# Editing a minibinder against a 2'-5' RNA ligase family protein

The target was a 2'-5' RNA ligase family protein from the Patescibacteria group.

Target sequence: MNSTVQTTKEDTMRYFIAHLLNDSVAKYHHSLVYELSDRFDINISKGLFPTHFTIKAPFDTDDTTAIKNELEKFASVHYAPSFTIQNFGHFNKRVIFLDVSLNEILSTVVWDIQNTIKKIPGLSWGEHEPLKNLHITVTKNFDVTKFDAVWRYLTQKTAPLFELSFDNIALLRLENNVWTVDSIYYLNH

Starting binder sequence: MKITIEAKSYKELLEKAKEAAAELRANGDEIVIDIKADYPSGDSEEFQLYLDEDDDVEEALTDYLYR

The two are predicted to dock like this:
Amino acid sequence: MNSTVQTTKEDTMRYFIAHLLNDSVAKYHHSLVYELSDRFDINISKGLFPTHFTIKAPFDTDDTTAIKNELEKFASVHYAPSFTIQNFGHFNKRVIFLDVSLNEILSTVVWDIQNTIKKIPGLSWGEHEPLKNLHITVTKNFDVTKFDAVWRYLTQKTAPLFELSFDNIALLRLENNVWTVDSIYYLNH
Amino acid sequence: MKITIEAKSYKELLEKAKEAAAELRANGDEIVIDIKADYPSGDSEEFQLYLDEDDDVEEALTDYLYR
Repeated sequence: MNSTVQTTKEDTMRYFIAHLLNDSVAKYHHSLVYELSDRFDINISKGLFPTHFTIKAPFDTDDTTAIKNELEKFASVHYAPSFTIQNFGHFNKRVIFLDVSLNEILSTVVWDIQNTIKKIPGLSWGEHEPLKNLHITVTKNFDVTKFDAVWRYLTQKTAPLFELSFDNIALLRLENNVWTVDSIYYLNH
Repeated sequence: MKITIEAKSYKELLEKAKEAAAELRANGDEIVIDIKADYPSGDSEEFQLYLDEDDDVEEALTDYLYR
């Protein structure tokens, strides 16, 4: 989280950059979020996120022109690699996710996007960035004493398997405590 | 006992969360910290950080904010 003293608050907004998953993954993902919430009494955040994996963690800026120009340019000259979502995963006992299978081509494309964004001055980068473990968060805001029960349940379920295309990069914006899609840039087939 | 913290930066948030967790652990309390993160836009994010006795506070906060 960065200092707020440099600009007027009306000009500064909070964003992140992600790949948006298609309708079939989104339906599966949202259904799973509700299933876990109902079965284990896990709270769901208001305004579900569009189903995604993160490329650049949140940052604050009063000018997205350079970001948008770089994302549009990147998308216009790159072909969309294929990738697989397979299995459930977790970080520690608090983040449960759909795992993006190891994929050198996708990892290189995402790394190149991250390096392109890193050249833009004034953006904040956390200690844990760039993010190397691509994942689709299912839940991360629940009582940690529930983890073992939730994980055991998931390991008994049919694991997810989706064959997909990394066909877009999206800029999301925080508005009234809800993340919405600001703009989306499509890669080539 | 619940402790509420409010912060405008990650550094401040982490410092306050560590202090809150230490106080709750010293009292033998359930470690649930109510957090309000304020952003330059005037927007904020409100959430509860749940910890067990052995959780690393920085790791937990990072998991929530960046994962």

All structures were computed, and whether an edit helped or hurt binding was a prediction that no experiment checked.

## Variant 1: Y39D

Y39D, in the binder's second strand, was strongly disfavored by the calculation, and the starting design remained the parent. The tyrosine had rested against target R14 and L174, whereas with aspartate the binder could not be placed reliably on the target. A short, charged side chain probably could not replace a ring lying against leucine and the long arginine side chain.

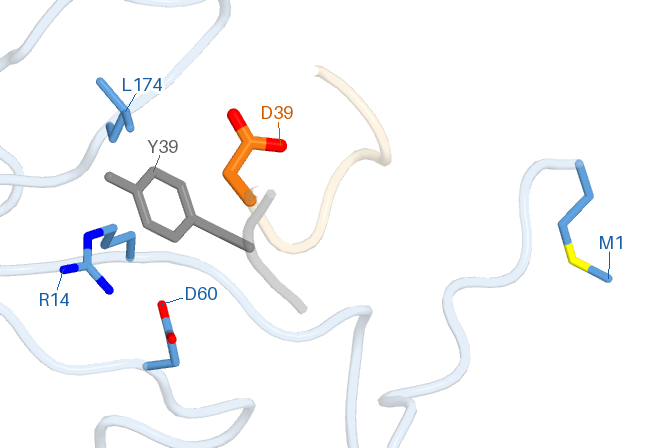
Binder edit Y39D is shown with the old side chain in gray, the new one in orange, and target M1, R14, D60 and L174 in blue. These views use one predicted model apiece and draw its polar contacts as dashes; only those that persist from model to model count as bonds in the text.

## Variant 2: A60F

A60F, in the binder's second helix, was predicted to be severely damaging and was dropped. The alanine methyl group had sat against target R94, and the phenylalanine variant gave no dependable model of the complex. The likely explanation was a lack of room for a large ring.

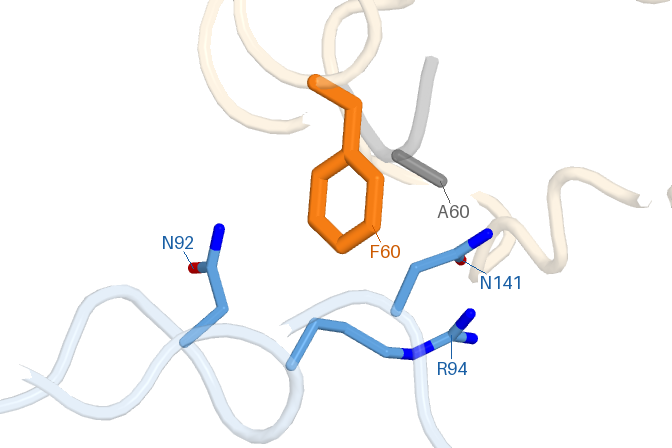
Binder edit A60F appears with target N92, R94 and N141.

## Variant 3: Y50F

In the binder's third strand, Y50F was predicted to be tolerated, without an advantage that would displace the parent. Both residues made a backbone hydrogen bond to target R94 and lay against target F142 and D143. The tyrosine hydroxyl therefore seemed dispensable.

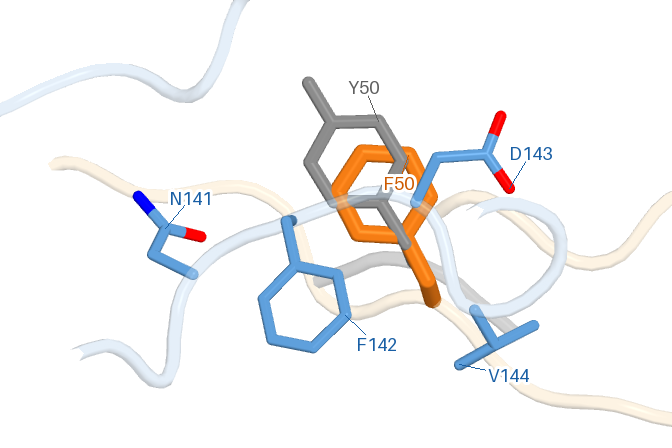
Binder edit Y50F is drawn beside target N141, F142, D143 and V144.

## Variant 4: Y10F and D55G

Y10F in the binder's first helix and D55G in a loop together performed about as well as the parent in silico, and neither was kept. Position 10 had no consistent contact with the target before or after. Glycine removed the salt bridge from binder D55 to target R94, but binder D63 formed one with the same arginine, which may have compensated.

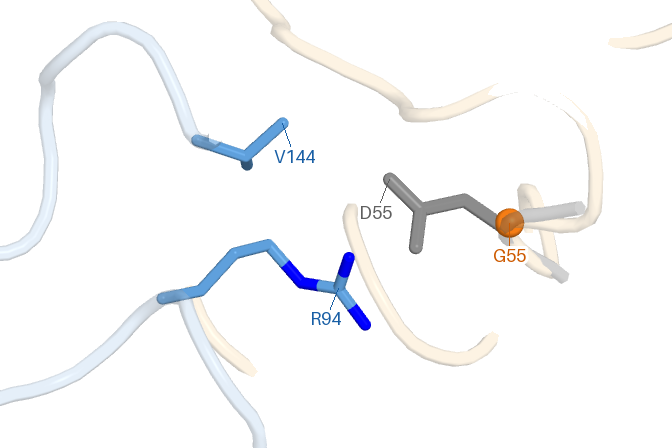
Binder edit D55G is shown with target R94 and V144.

## Variant 5: D52E and Y64M

The loop edit D52E, combined with Y64M in the second helix, was predicted to improve binding, and this variant became the parent. Binder D52 had only grazed target V144, while the longer glutamate settled against it. Methionine preserved the tyrosine's contacts with target K140 and N141, including the backbone hydrogen bond to K140, and also reached target R94. Its flexible side chain may have fitted well along the aliphatic parts of lysine and arginine.

Elsewhere, binder Y50 gained contact with target V144, and binder D63 formed a salt bridge with target R94. Neither edit was tested alone, so the credit belonged to the pair.

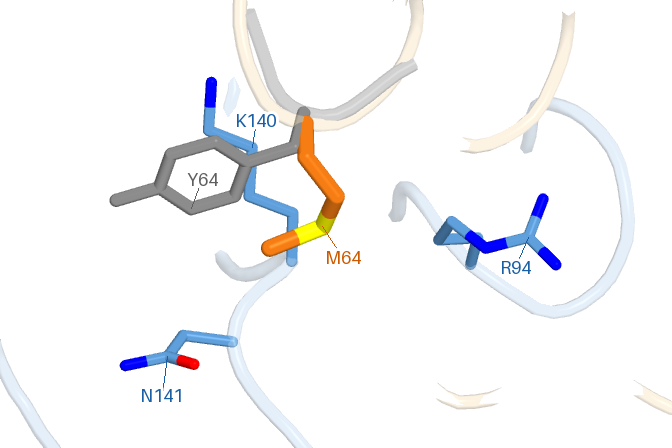
Binder edit Y64M appears among target R94, K140 and N141.

## Variant 6: Y39F and T62A

With Y39F in the second strand and T62A in the second helix, the binder underperformed the parent in silico, and the pair was discarded. Binder F39 did not maintain the tyrosine's contacts with target R14 and L174. Binder A62 still touched target H128 but, lacking a hydroxyl, lost the threonine's hydrogen bond to it. Binder D43 also traded hydrogen bonds to the backbone of target N176 and N177 for a salt bridge with target K46. Either edit, or both, could have caused the decline.

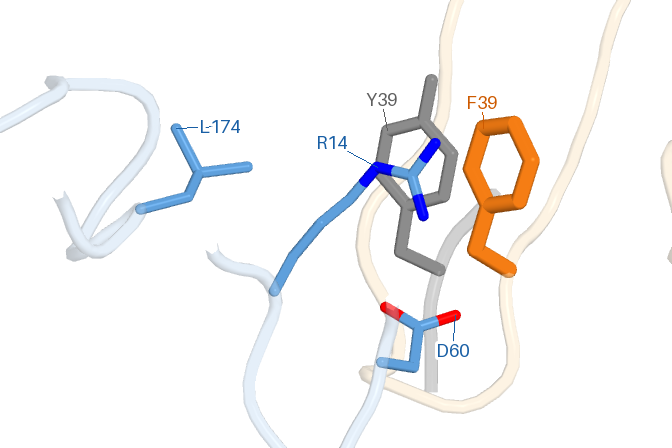
Binder edit Y39F is drawn with target R14, D60 and L174.

## Variant 7: Y50F

Y50F, now on the parent carrying D52E and Y64M, was about level with it by the score and was not adopted. Phenylalanine retained the backbone hydrogen bond to target R94 and the contacts with target F142, D143 and V144. Again, the ring appeared sufficient without its hydroxyl.

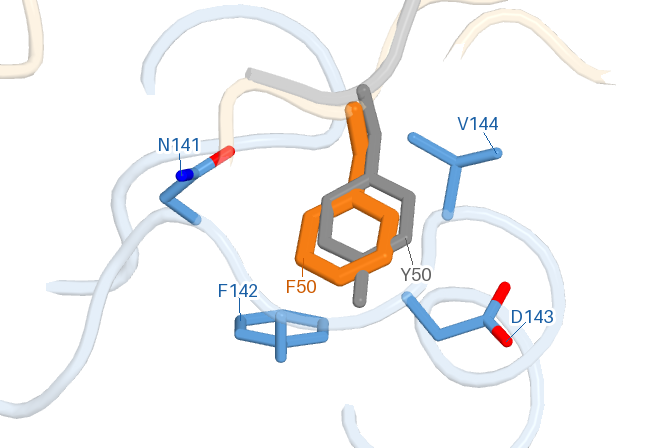
Target N141, F142, D143 and V144 accompany binder edit Y50F.

## Variant 8: E45S and A60L

E45S in the third strand and A60L in the second helix were together predicted to impair binding greatly, so the parent stood. Binder E45 had made only marginal contact with target W179, and binder A60 had lain against target R94. The variant had no trustworthy bound arrangement from which to read new contacts. Crowding at position 60 would agree with A60F, although E45S may have contributed.

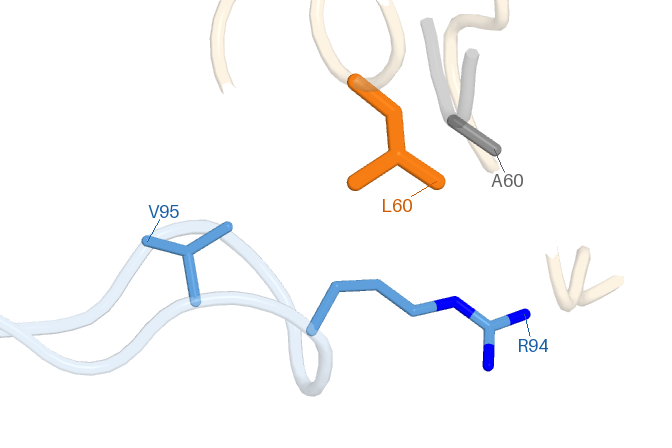
Binder edit A60L is shown near target R94 and V95.

## Variant 9: P40Y and Y50V

The calculation disfavored the combination of P40Y in the second strand and Y50V in the third, and neither was carried forward. Binder Y40 stayed against target D60 and added a backbone hydrogen bond to it, but lost the proline's contact with target T12. Binder V50 merely brushed target R94 and V144, giving up the backbone hydrogen bond to R94 and the contacts with target F142 and D143. Since phenylalanine had been tolerated there, loss of the ring was a plausible cause, though its effect was not isolated.

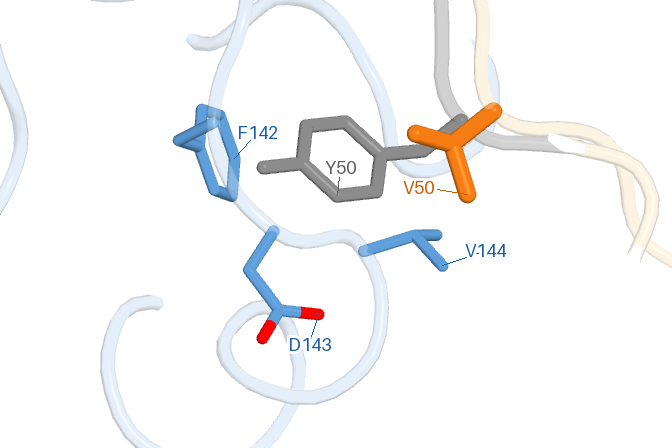
Binder edit Y50V appears with target F142, D143 and V144.

## Variant 10: D43N

D43N, in the third strand, was predicted to be roughly neutral and left the parent in place. Asparagine remained against target L174 but lost the aspartate's hydrogen bonds to the backbone of target N176 and N177. Nearby, binder S41 gained a hydrogen bond to target D60 and contact with target T12. The lost bonds were perhaps minor, or were offset by this rearrangement.

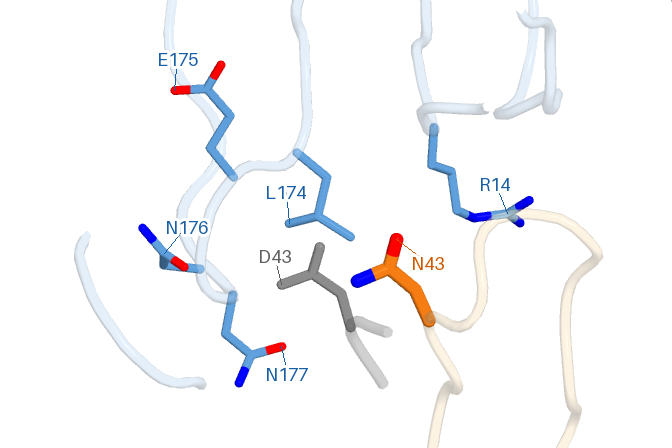
Binder edit D43N is drawn with target R14, L174, E175, N176 and N177.

## Variant 11: A60L

A60L alone was inferior to the parent by the score and was rejected. Leucine still met target R94, but binder Y50 lost contact with target V144, binder T62 no longer rested on target H128, and binder D63 lost its hydrogen bond to target N92. Binder E45 gained contacts with target L174 and W179. The extra bulk seemed to disturb the surrounding interface, consistent with the larger setbacks in the earlier variants at position 60.

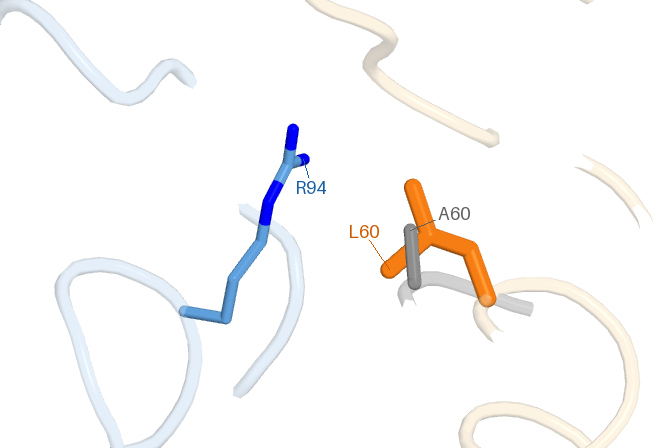
Binder edit A60L is shown next to target R94.

## Variant 12: D63Q

The variant with D63Q, in the second helix, outperformed the parent in silico and replaced it. Aspartate had hydrogen bonded to target N92, touched target R94 and V95, and formed a salt bridge with R94. Glutamine instead hydrogen bonded to R94 and lay against target F91 and L131. A longer, uncharged side chain probably suited those hydrophobic residues while still offering the arginine a polar partner.

The binder also shifted on the target. Its S41 gained contacts with target T12 and R14, and its Y39 left target L174, so the benefit may not have been purely local.

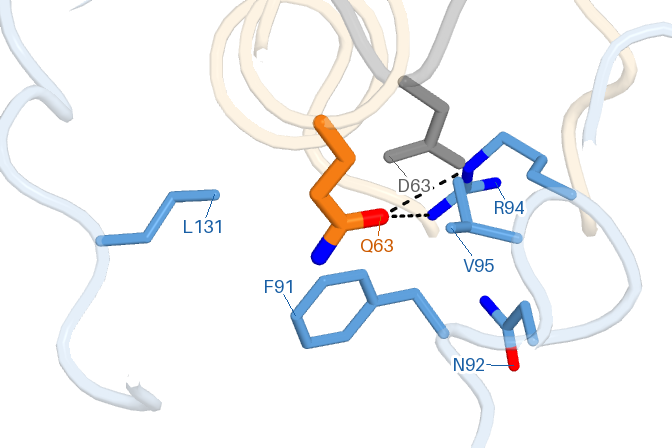
Binder edit D63Q appears with target F91, N92, R94, V95 and L131.

## Variant 13: D55W

The loop edit D55W was predicted to be highly damaging and was not kept. Aspartate had made a hydrogen bond to target N92 and a salt bridge with target R94, whereas tryptophan only leaned on N92. Target R94 also lost its contact with binder A60 and its hydrogen bond to the backbone of binder Y50.

Removing D55 had been tolerated in the D55G variant, but glycine added no bulk and binder D63 had then been available to pair with the arginine. The large indole, the absence of that substitute charge, or both could explain the difference.

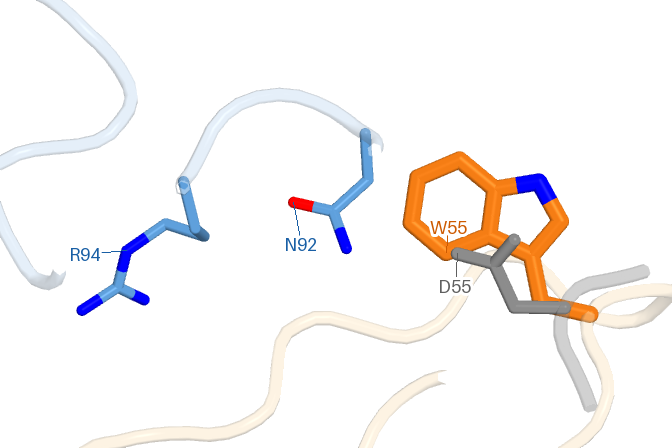
Binder edit D55W is drawn beside target N92 and R94.

## Variant 14: Y39F

Y39F on its own was favored by the calculation and joined the parent. The ring stayed against target R14, so its direct contacts did not explain the gain. Elsewhere, binder S41 and Q48 formed hydrogen bonds to the backbone of target T12 and V144, respectively, and binder E45 formed a salt bridge with target K140, while some other contacts lapsed. The earlier variant with Y39F had included T62A and lacked D63Q, and either difference might account for the opposite outcomes.

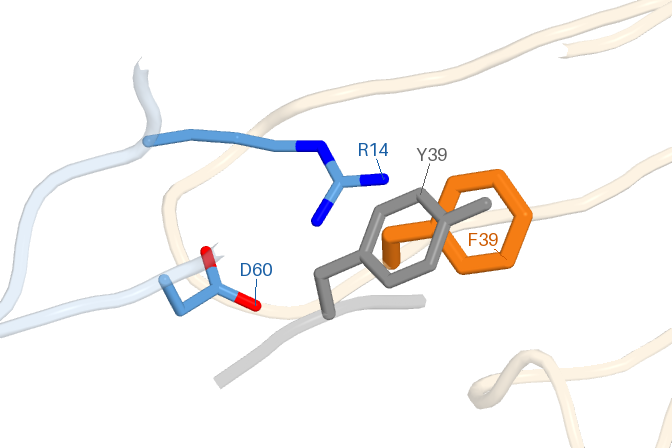
Target R14 and D60 are shown with binder edit Y39F.

## Variant 15: L65A

L65A, in the second helix, was predicted to impair binding, and the parent was retained. Leucine had only skimmed target P58 and K140, and alanine made similarly faint contacts with those residues and target A57. The cost appeared indirect: despite some new contacts, the hydrogen bond from binder S41 to target T12, the salt bridge from binder E45 to target K140 and the backbone hydrogen bond from binder E46 to target N141 all disappeared. Leucine may have helped position the helix against the binder's strands.

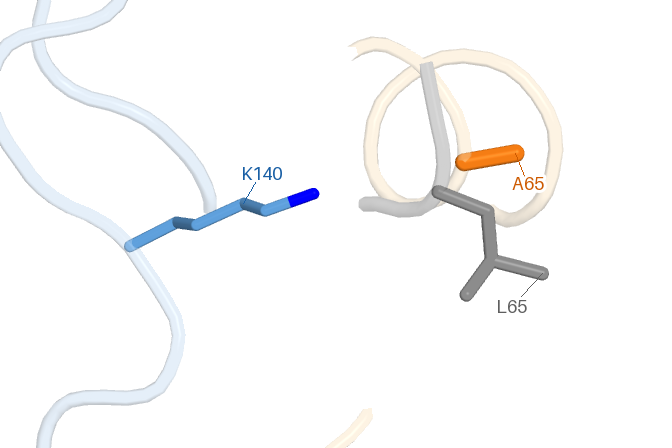
Binder edit L65A appears near target K140.

## Variant 16: R67I

R67I, at the binder's C terminus, underperformed in silico and was set aside. Arginine had contacted target F16 and P58 while lying near the like charges of target K46 and K140. Isoleucine removed that charge, added contacts with target F49 and W179, and moved the backbone hydrogen bond from target T54 to H52. However, binder S41, E45 and E46 lost the same polar links as with L65A, which may have outweighed the added hydrophobic contact.

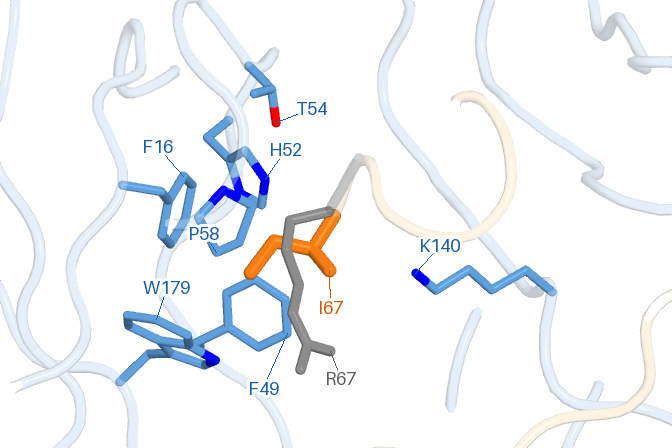
Binder edit R67I is drawn with target F16, F49, H52, T54, P58, K140 and W179.

## The final design and what the predictions favored

The best design was variant 14, which carried Y39F, D52E, D63Q and Y64M. It was far superior to the starting binder by the score, and its interface was modelled with confidence.

Final binder sequence: MKITIEAKSYKELLEKAKEAAAELRANGDEIVIDIKADFPSGDSEEFQLYLEEDDDVEEALTQMLYR

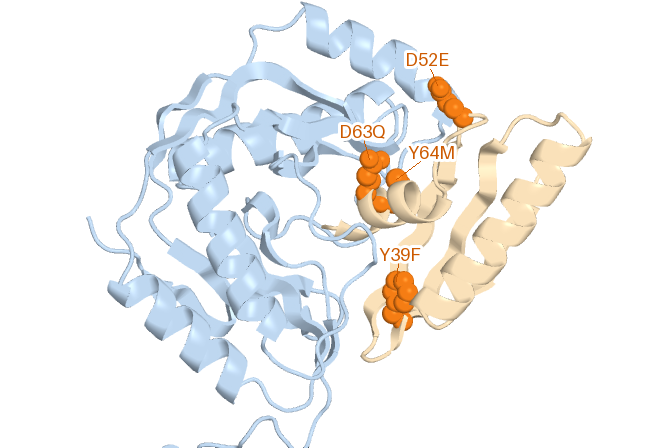
The whole final complex shows the target in pale blue, the binder in pale orange, and side chains that differ from the start as orange spheres.

The predictions favored a binder that surrounded target R94 with an acid at position 55, a small alanine at 60, a neutral glutamine at 63 and a backbone hydrogen bond from an aromatic residue at 50. Methionine at 64 joined this group, though it was only tested together with glutamate at 52.

Along the binder's strands, the preferred design placed phenylalanine at 39 against target R14, an acid at 45 opposite target K140, and aspartate at 43, where asparagine had also been tolerated. Near the C terminus, leucine at 65 and arginine at 67 were preferred to their replacements. Binder Y66, never edited, lay among target residues including A57, P130, L131 and H135.

The calculations argued against bulk at binder position 60, tryptophan at 55 and aspartate at 39, and, less certainly, against losing the ring at 50. Extra hydrophobic contact was not favored when it came at the expense of polar links elsewhere in the interface.